The target was an HTH domain-containing protein from Bacteroidaceae.

Target sequence: MNTLVQLHRILELHQLIRSERTGHYTDLAAKLHVSVRTISNYFDELREMGAKIGFDELHTTYYYKNGFDMVYRFEIKVSSTEDNMLREEPTRISDG

Starting nanobody, numbered sequentially along the chain: QVQLVESGGGSVQAGGSLRLSCAASGNSSGLFIMGWFRQGPGKEREGVASIELASDKTYYTDSVKGRFTISQDNAKNTIYLQMNSLKPEDTAMYFCAGGYAPDRDPFNPKDYKYWGRGTQVTVSS

Predicted complex (target, then binder):
């Protein structure tokens, strides 16, 4: 669960940087409910993945200097009972 | 909007020590990095040390590693440069600088927006 929270936070940071709506890093810390040190660690992680991060002083936002984008695919599926009542569960012993 | 004011410069014999201070005032809370640059007679301005304010991560040019220490006091919006084992080649005008960008060359002056007026350090042999 803590891992999913960290993933959500870095993805949210990524989207804020990509859409250029971050504020200063102190604003990011407040938005994401983390310390300023954690924001710095997230910047380091993004940069290790290849991001080049600048700061636009006129608009008060971080932005990517390169075309960095995190493309990620995550699916959670809960199968419908009308289609999948007896799929692979070993404890459900019911032949139809 | 950000003002940087250096202090602590002066003259010292080789082998001696000095401590520089740089106080940031105005709307300084968004600064991500601060650092020290120096310019000796007839030389280009060069980076000396810098510090990321959120993490305390520090950077030093090779010529000062082991002799100089950069630090910060967040409550006072101030950074320091402790300069030990000073050499005549350390003689220069020392400038404080501040910037916002996380992805930067810590020693490229073009990556820093705010600059102090400088403080002179003179090391006699």
């Amino acid at each position: 669960m803590n891992t999913l929270v960290q993933l959500h936070r870095i993805l949210e940071l990524h989207q804020l940087i990509r859409s250029e709506r971050t504020g200063h890093y102190t604003d990011l810390a407040a938005k994401l409910h983390v310390s300023v040190r954690t924001i710095s660690n997230y910047f380091d992680e993004l940069r290790e993945m290849g991001a080049k991060i600048g700061f636009d002083e006129l608009h008060t936002t971080y932005y990517y200097k390169n075309g960095f984008d995190m493309v990620y695919r995550f699916e959670i599926k809960v199968s419908s009972t009308e289609d999948n009542m007896l799929r692979e569960e070993p404890t459900r012993i019911s032949d139809g | 909007q950000v003002q940087l004011v250096e202090s602590g410069g002066g003259s010292v014999q080789a082998g001696g020590s000095l401590r520089l201070s740089c106080a940031a005032s105005g709307n300084s809370s968004g600064l991500f990095i601060m650092g020290w640059f120096r310019q000796g007679p007839g030389k280009e301005r060069e980076g000396v040390a810098s510090i990321e304010l959120a993490s305390d991560k520090t950077y030093y040019t090779d010529s000062v590693k082991g002799r100089f220490t950069i630090s910060q006091d967040n409550a006072k919006n101030t950074i320091y440069l402790q300069m030990n084992s000073l050499k005549p080649e350390d003689t220069a005008m020392y400038f404080c600088a501040g910037g916002y960008a996380p992805d930067r060359d810590p020693f490229n002056p073009k990556d820093y927006k705010y600059w102090g007026r400088g403080t002179q350090v003179t090391v006699s042999s």

All structures and binding changes described here were computed, and none was observed in an experiment.

Step 1 combined S29Q and F32E in CDR1 with P102L in CDR3, for a large predicted loss. No reliable pose emerged. The parent's Phe32 had rested against target Tyr25 and Phe43, and its Pro102 against Phe43, Ile53 and Tyr62, while Ser29 only grazed the surface. A carboxylate probably suited this aromatic patch poorly.

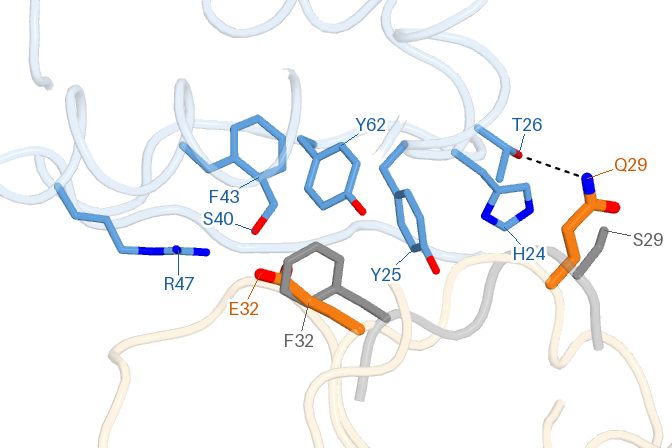
F32E and S29Q near target His24, Tyr25 and Phe43, with old side chains gray, new ones orange and target residues blue. Each close-up shows one of several predicted models, with close polar atoms joined by dashes; the text follows the consensus of the predictions, so the two can differ.

Step 2, F32I with A54V, was predicted to impair binding severely, and the model could not place the variant. In CDR2, Ala54 had fitted against target Tyr25 and Val36. Valine may have crowded that spot, or isoleucine may have been a poor substitute for the flat ring of Phe32.

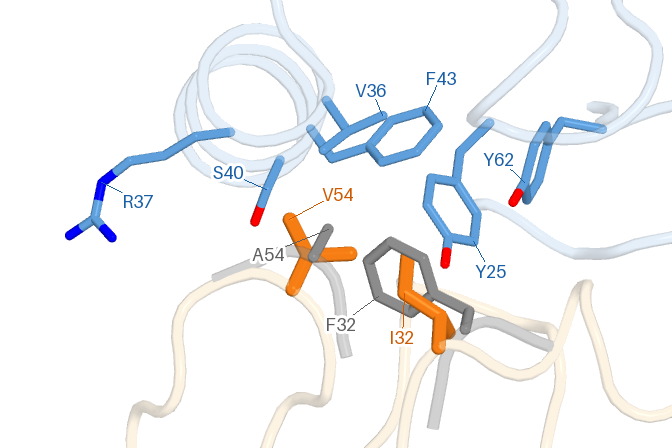
A54V and F32I beside target Tyr25, Val36 and Phe43.

With E52L and A54L in step 3, predicted affinity was far lower. The complex was too uncertain to read. Leucine could not keep the hydrogen bond from Glu52 to target Ser40, and it added considerable bulk at binder position 54.

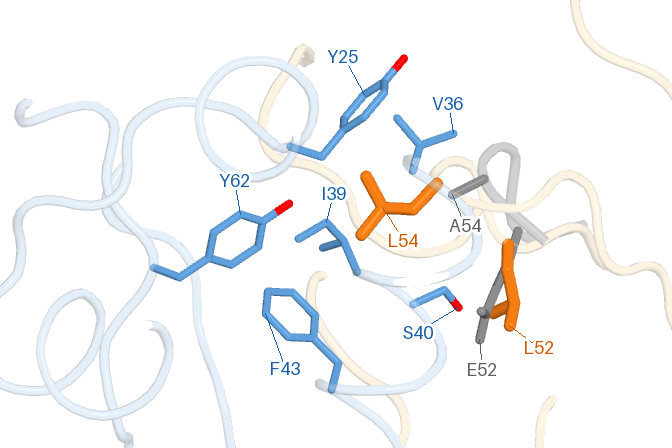
A54L and E52L near target Tyr25, Val36 and Ser40.

Step 4 paired S29V with D103G and was predicted to be very harmful. No dependable pose resulted. Asp103 in CDR3 had formed a salt bridge with target Arg47 and leaned on Lys52 and Ile53. Glycine removed the charge and may have loosened the loop.

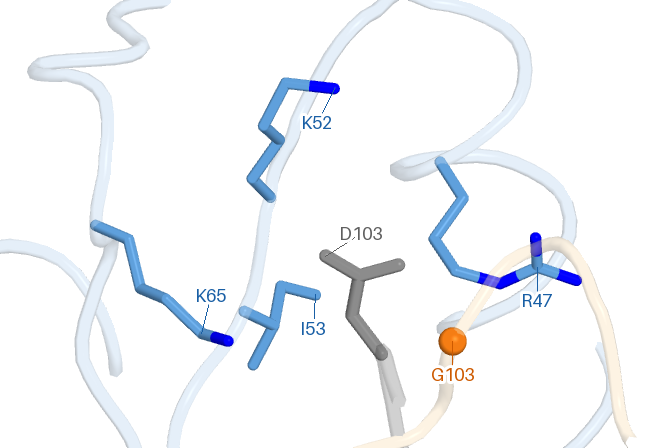
D103G with target Arg47, Lys52, Ile53 and Lys65.

In step 5, S29Y and Y100F were predicted to improve binding. Unlike serine, Tyr29 lay against target His24, made a backbone hydrogen bond to it and hydrogen-bonded to Thr26. Phe100 kept the tyrosine's contacts with target His24, Phe55 and Glu57, so the hydroxyl seemed dispensable. Binder Tyr114 gained packing and a hydrogen bond with target Glu57, as Lys113 lost its packing there. This variant became the parent.

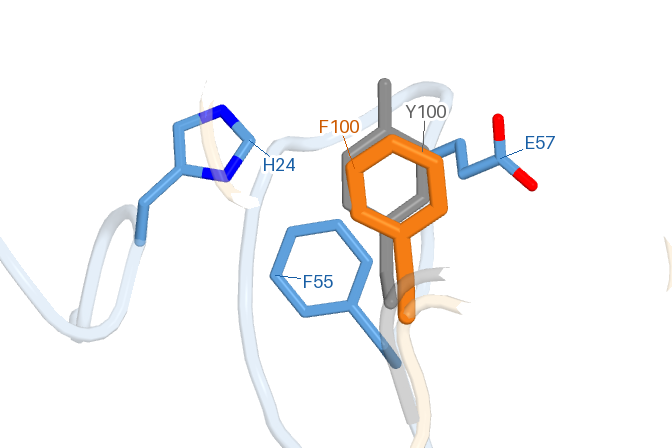
Y100F among target His24, Phe55 and Glu57.

Step 6, S55E with D103E, gave a large predicted loss. Glu55 in CDR2 traded serine's backbone hydrogen bond to target Arg37 for a salt bridge and packing. In the parent, Asp103 bridged target Arg47 and Lys65, touched Lys52 and Ile53, and paired backbone to backbone with Ile53. Glu103 retained only the Lys65 bridge, suggesting that side-chain length mattered as well as charge.

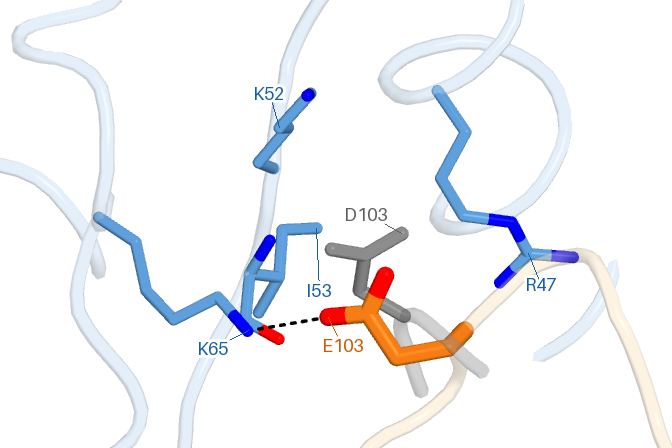
D103E beside target Arg47, Ile53 and Lys65.

Step 7 introduced Y29T, L53D and K113M, and the variant was predicted to bind much more weakly. Thr29 merely brushed target His24 and Thr26, and neutral Met113 gave up the salt bridge to target Glu57. Binder Asp53 gained a hydrogen bond to target Tyr25, but Leu31 lost its own, and Asp103 let go of target Arg47 and the Ile53 backbone. The few new contacts apparently did not compensate.

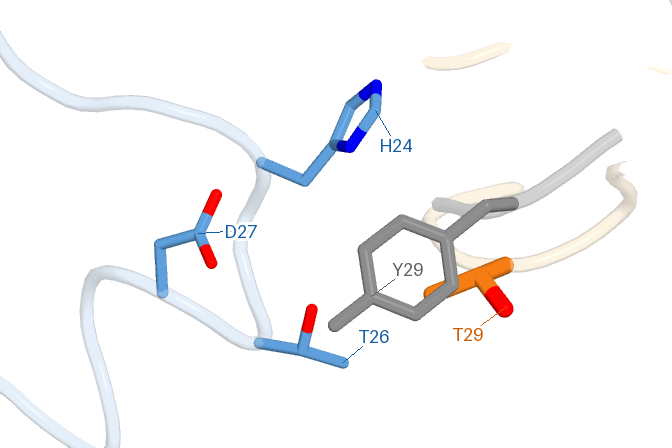
Y29T near target His24, Thr26 and Asp27.

A54Y, P102D and D103E, in step 8, were predicted to be very harmful. The binder had no convincing placement. Plausible causes included a large ring in the small space at Ala54, a charge replacing Pro102 against target Phe43 and Ile53, and the longer acid at binder position 103.

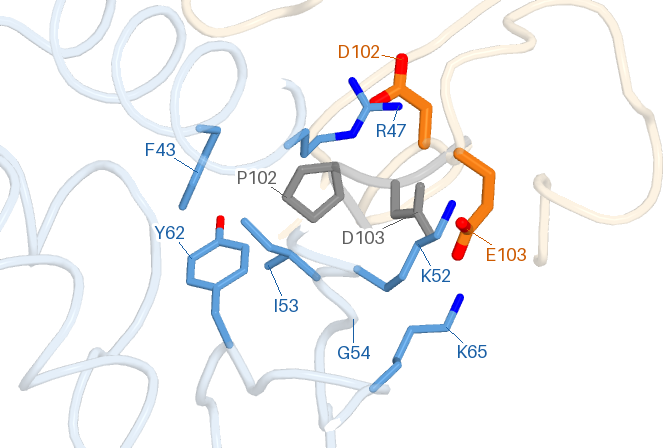
D103E and P102D laid onto the parent's pose, near target Phe43, Arg47, Ile53 and Lys65.

Predicted affinity was far lower for S55V and F100D in step 9. With no trustworthy pose, the cause could only be inferred. Asp100 removed the ring that had covered target His24 and Phe55 and probably brought a negative charge near Glu57. Valine also replaced the small polar serine beside target Arg37.

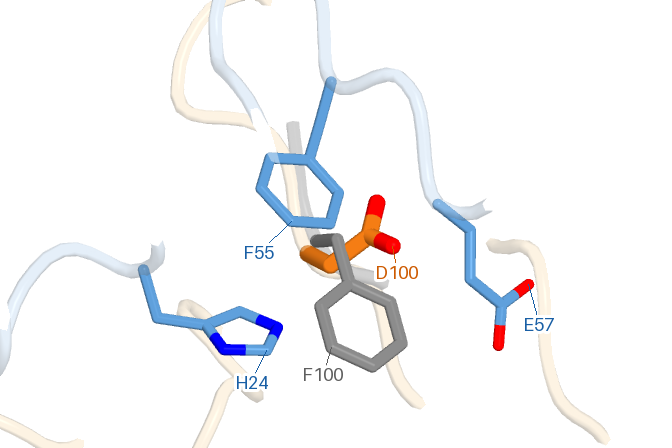
F100D with target His24, Phe55 and Glu57.

Step 10 joined L31I to D103G and was predicted to impair binding greatly. The pose was again unresolved. Leu31 had bonded to target Tyr25 through its backbone, which isoleucine could in principle also do, so the removal of the Asp103 side chain was the likelier suspect.

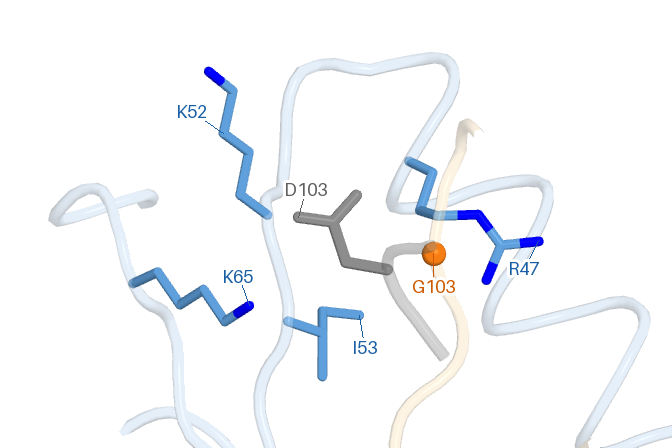
D103G near target Arg47, Lys52, Ile53 and Lys65.

Y29G and F32L brought a large predicted loss in step 11. No credible complex formed in the model. Together they stripped CDR1 of the rings that had met target His24, Thr26, Tyr25 and Phe43. Leucine's hydrophobicity may not have made up for its different shape.

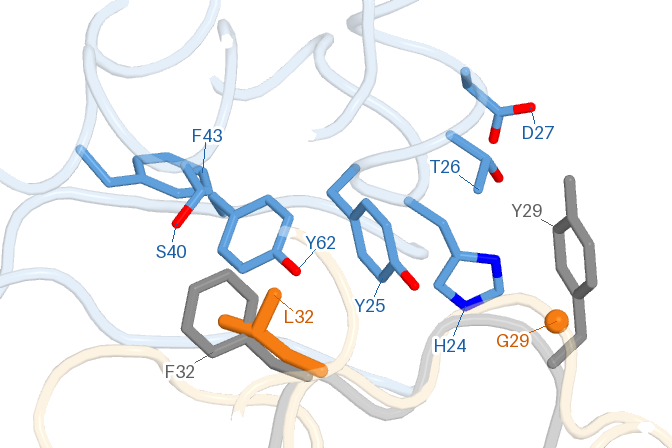
F32L and Y29G beside target His24, Tyr25, Thr26 and Phe43.

Step 12, with L53M, K113R and Y114R, was predicted to be harmless but no improvement. Met53 stayed as peripheral as leucine. Arg113 preserved the salt bridge to target Glu57, and Arg114 made one in place of tyrosine's hydrogen bond and packing, so this acid seemed to accept either kind of partner. Hydrogen bonds from binder Tyr29 to target Thr26 and from Glu52 to Ser40 disappeared. The parent was kept.

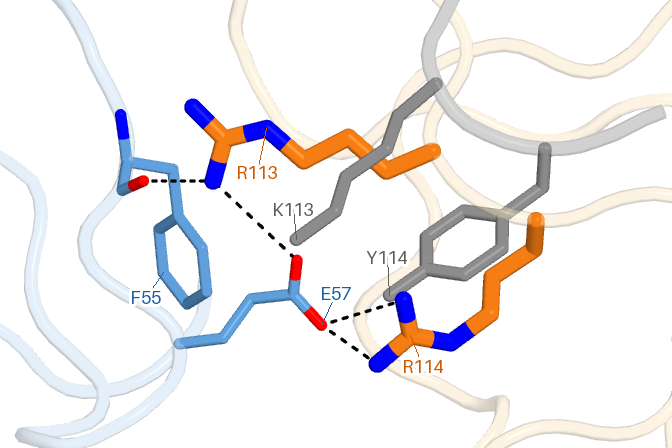
Y114R and K113R near target Phe55 and Glu57.

In step 13, Y29Q and K57R yielded a predicted gain. Gln29 held on to target His24 but dropped the Thr26 hydrogen bond. In CDR2, Lys57 had hardly reached target Asp44, whereas Arg57 formed a salt bridge with it. Arginine's reach offered the simplest explanation, though it was not tested alone. Both mutations were carried forward.

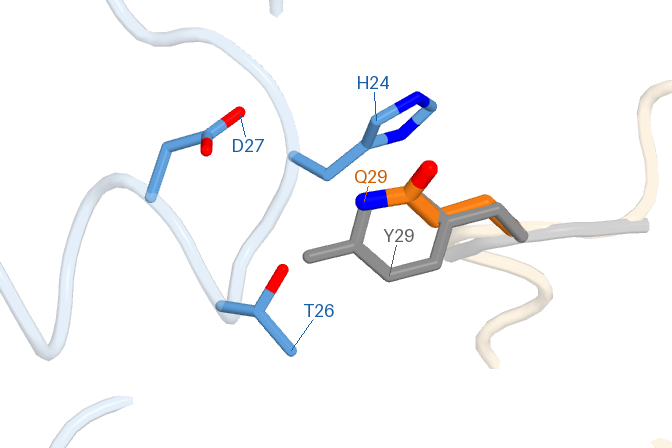
Y29Q beside target His24, Thr26 and Asp27.

The step 14 variant, L31Y with E52Y, was predicted to bind far more weakly. Tyr31 lost the backbone hydrogen bond to target Tyr25, and Tyr52 exchanged the Ser40 bond for a glancing contact with Arg47. Binder Asp103 also lost its backbone pairing with target Ile53, suggesting that the added bulk had shifted the loops.

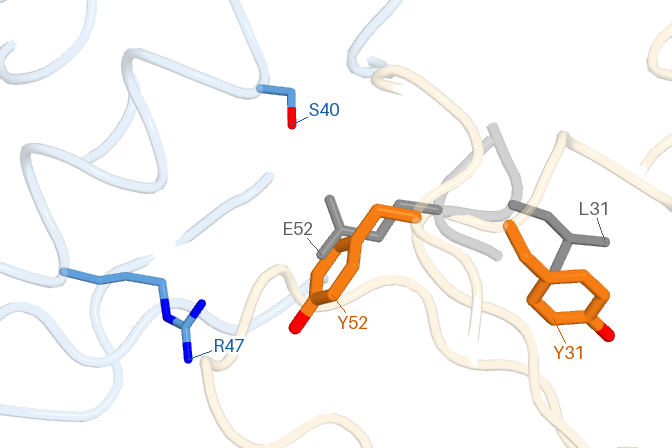
L31Y and E52Y with target Ser40 and Arg47.

Step 15 combined G30Y, S55D and P102N, with a large predicted loss. The model found no firm pose. Gly30 had skimmed target His24, Tyr25 and Tyr62, perhaps leaving no room for a ring. Asp55 added negative charge near target Arg37 and Asp44, and Asn102 replaced proline's rigid, nonpolar surface.

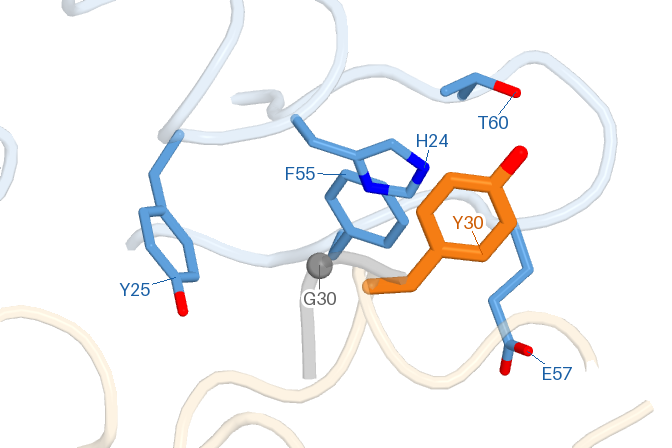
G30Y laid onto the parent's pose, near target His24, Tyr25 and Phe55.

Q29Y, S55K and R104I were predicted to be helpful in step 16. Tyr29 regained the hydrogen bond to target Thr26. Lys55 kept the backbone bond to target Arg37, lay along Arg37 and Ser40, hydrogen-bonded to Asn41 and formed a salt bridge with Asp44. Ile104 made no lasting contact but removed a positive charge near target Arg47. These changes apparently outweighed the loss of the Glu52 bond to target Ser40 and the Asp103 contacts with Arg47 and Lys52. This became the parent.

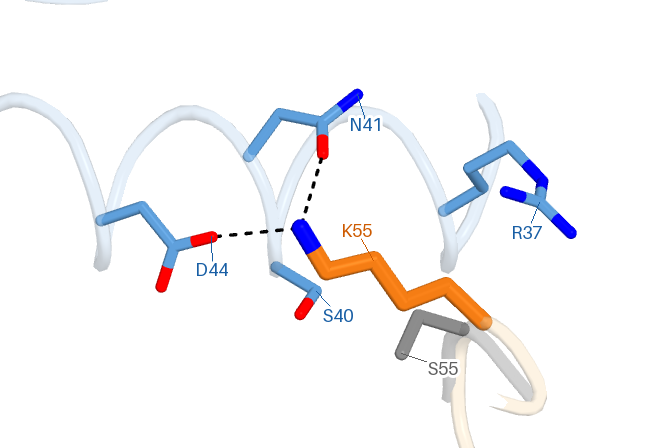
S55K among target Arg37, Ser40, Asn41 and Asp44.

Step 17, Y29M with F32Y, left predicted affinity about unchanged. Met29 retained only the backbone bond to target His24. Tyr32 preserved the ring contacts with target Tyr25 and Phe43 and added a hydrogen bond to Ser40. The effects may have cancelled, and neither mutation was kept.

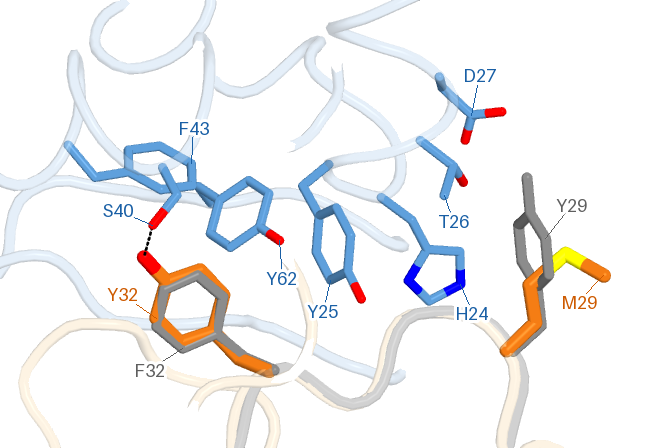
F32Y and Y29M near target His24, Tyr25, Ser40 and Phe43.

G30L and F100D, in step 18, were predicted to impair binding sharply. No reliable pose was obtained. As before, the glycine beside target His24 and Tyr25 had been enlarged, and an acid had replaced the ring facing Phe55 and Glu57. Either could have been responsible.

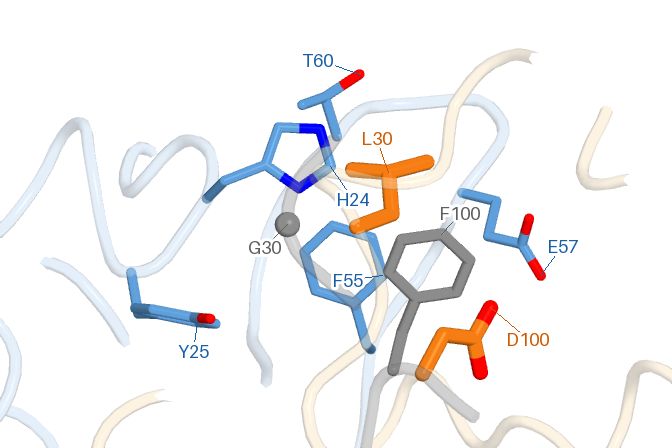
F100D and G30L laid onto the parent's pose, beside target His24, Tyr25, Phe55 and Glu57.

Step 19 made Y29N, E52S and P102W, and predicted affinity was much lower. Asn29 kept only the backbone bond to target His24. Ser52 removed an acid near target Asp44 but found no partner. Trp102 lay against target Ser40, Phe43 and Arg47, losing proline's contacts with Ile53 and Tyr62 and its backbone bond to Arg47. Binder Phe32, Ala54 and Lys55 also lost packing, as though tryptophan had wedged the interface open.

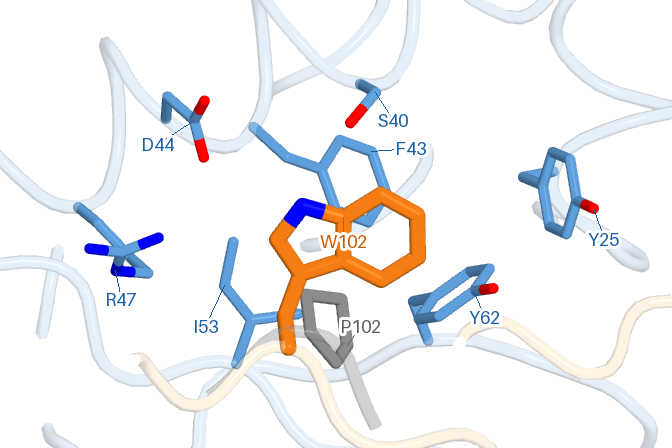
P102W with target Ser40, Phe43, Arg47, Ile53 and Tyr62.

The best design came from step 16 and carried S29Y, S55K, K57R, Y100F and R104I. It was predicted to bind far more tightly than the start, with a confidently modelled interface.

Final sequence: QVQLVESGGGSVQAGGSLRLSCAASGNSYGLFIMGWFRQGPGKEREGVASIELAKDRTYYTDSVKGRFTISQDNAKNTIYLQMNSLKPEDTAMYFCAGGFAPDIDPFNPKDYKYWGRGTQVTVSS

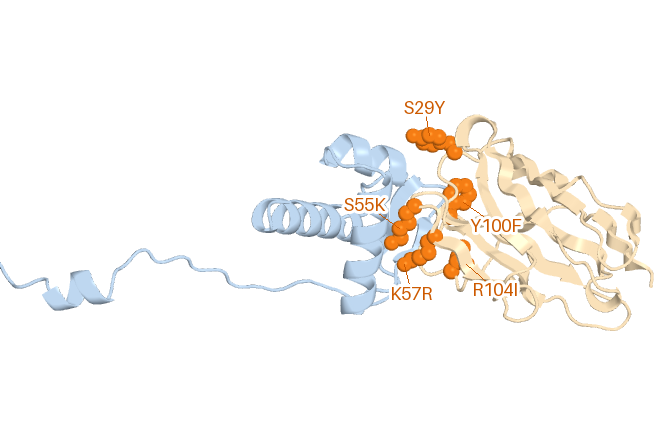
The final complex, with the target pale blue, the binder pale orange and side chains that differ from the start as orange spheres.

No mutation was tested alone, so the lessons rested on patterns. The predictions favored a core of binder Phe32 or Tyr32 against target Tyr25 and Phe43, an aromatic at binder position 100 against His24, Phe55 and Glu57, and Pro102 against Phe43, Ile53 and Tyr62. They also favored keeping binder Gly30 and Ala54 small, Leu31 bonded to target Tyr25, and Asp103 paired with the target's Ile53 backbone and Lys65.

Around that core, the predictions favored long basic residues at binder positions 55 and 57 for target Asp44, and a base at 113 with tyrosine or arginine at 114 for target Glu57. Binder position 29 accepted tyrosine, glutamine or methionine bonded to target His24, and a neutral residue at 104 avoided like charge near target Arg47. The changes to avoid, judging by the predicted losses, were acids at binder positions 32, 55, 100 or 102, loss of the ring at 32, added bulk at 30, 54 or 102, and glycine or glutamate at 103.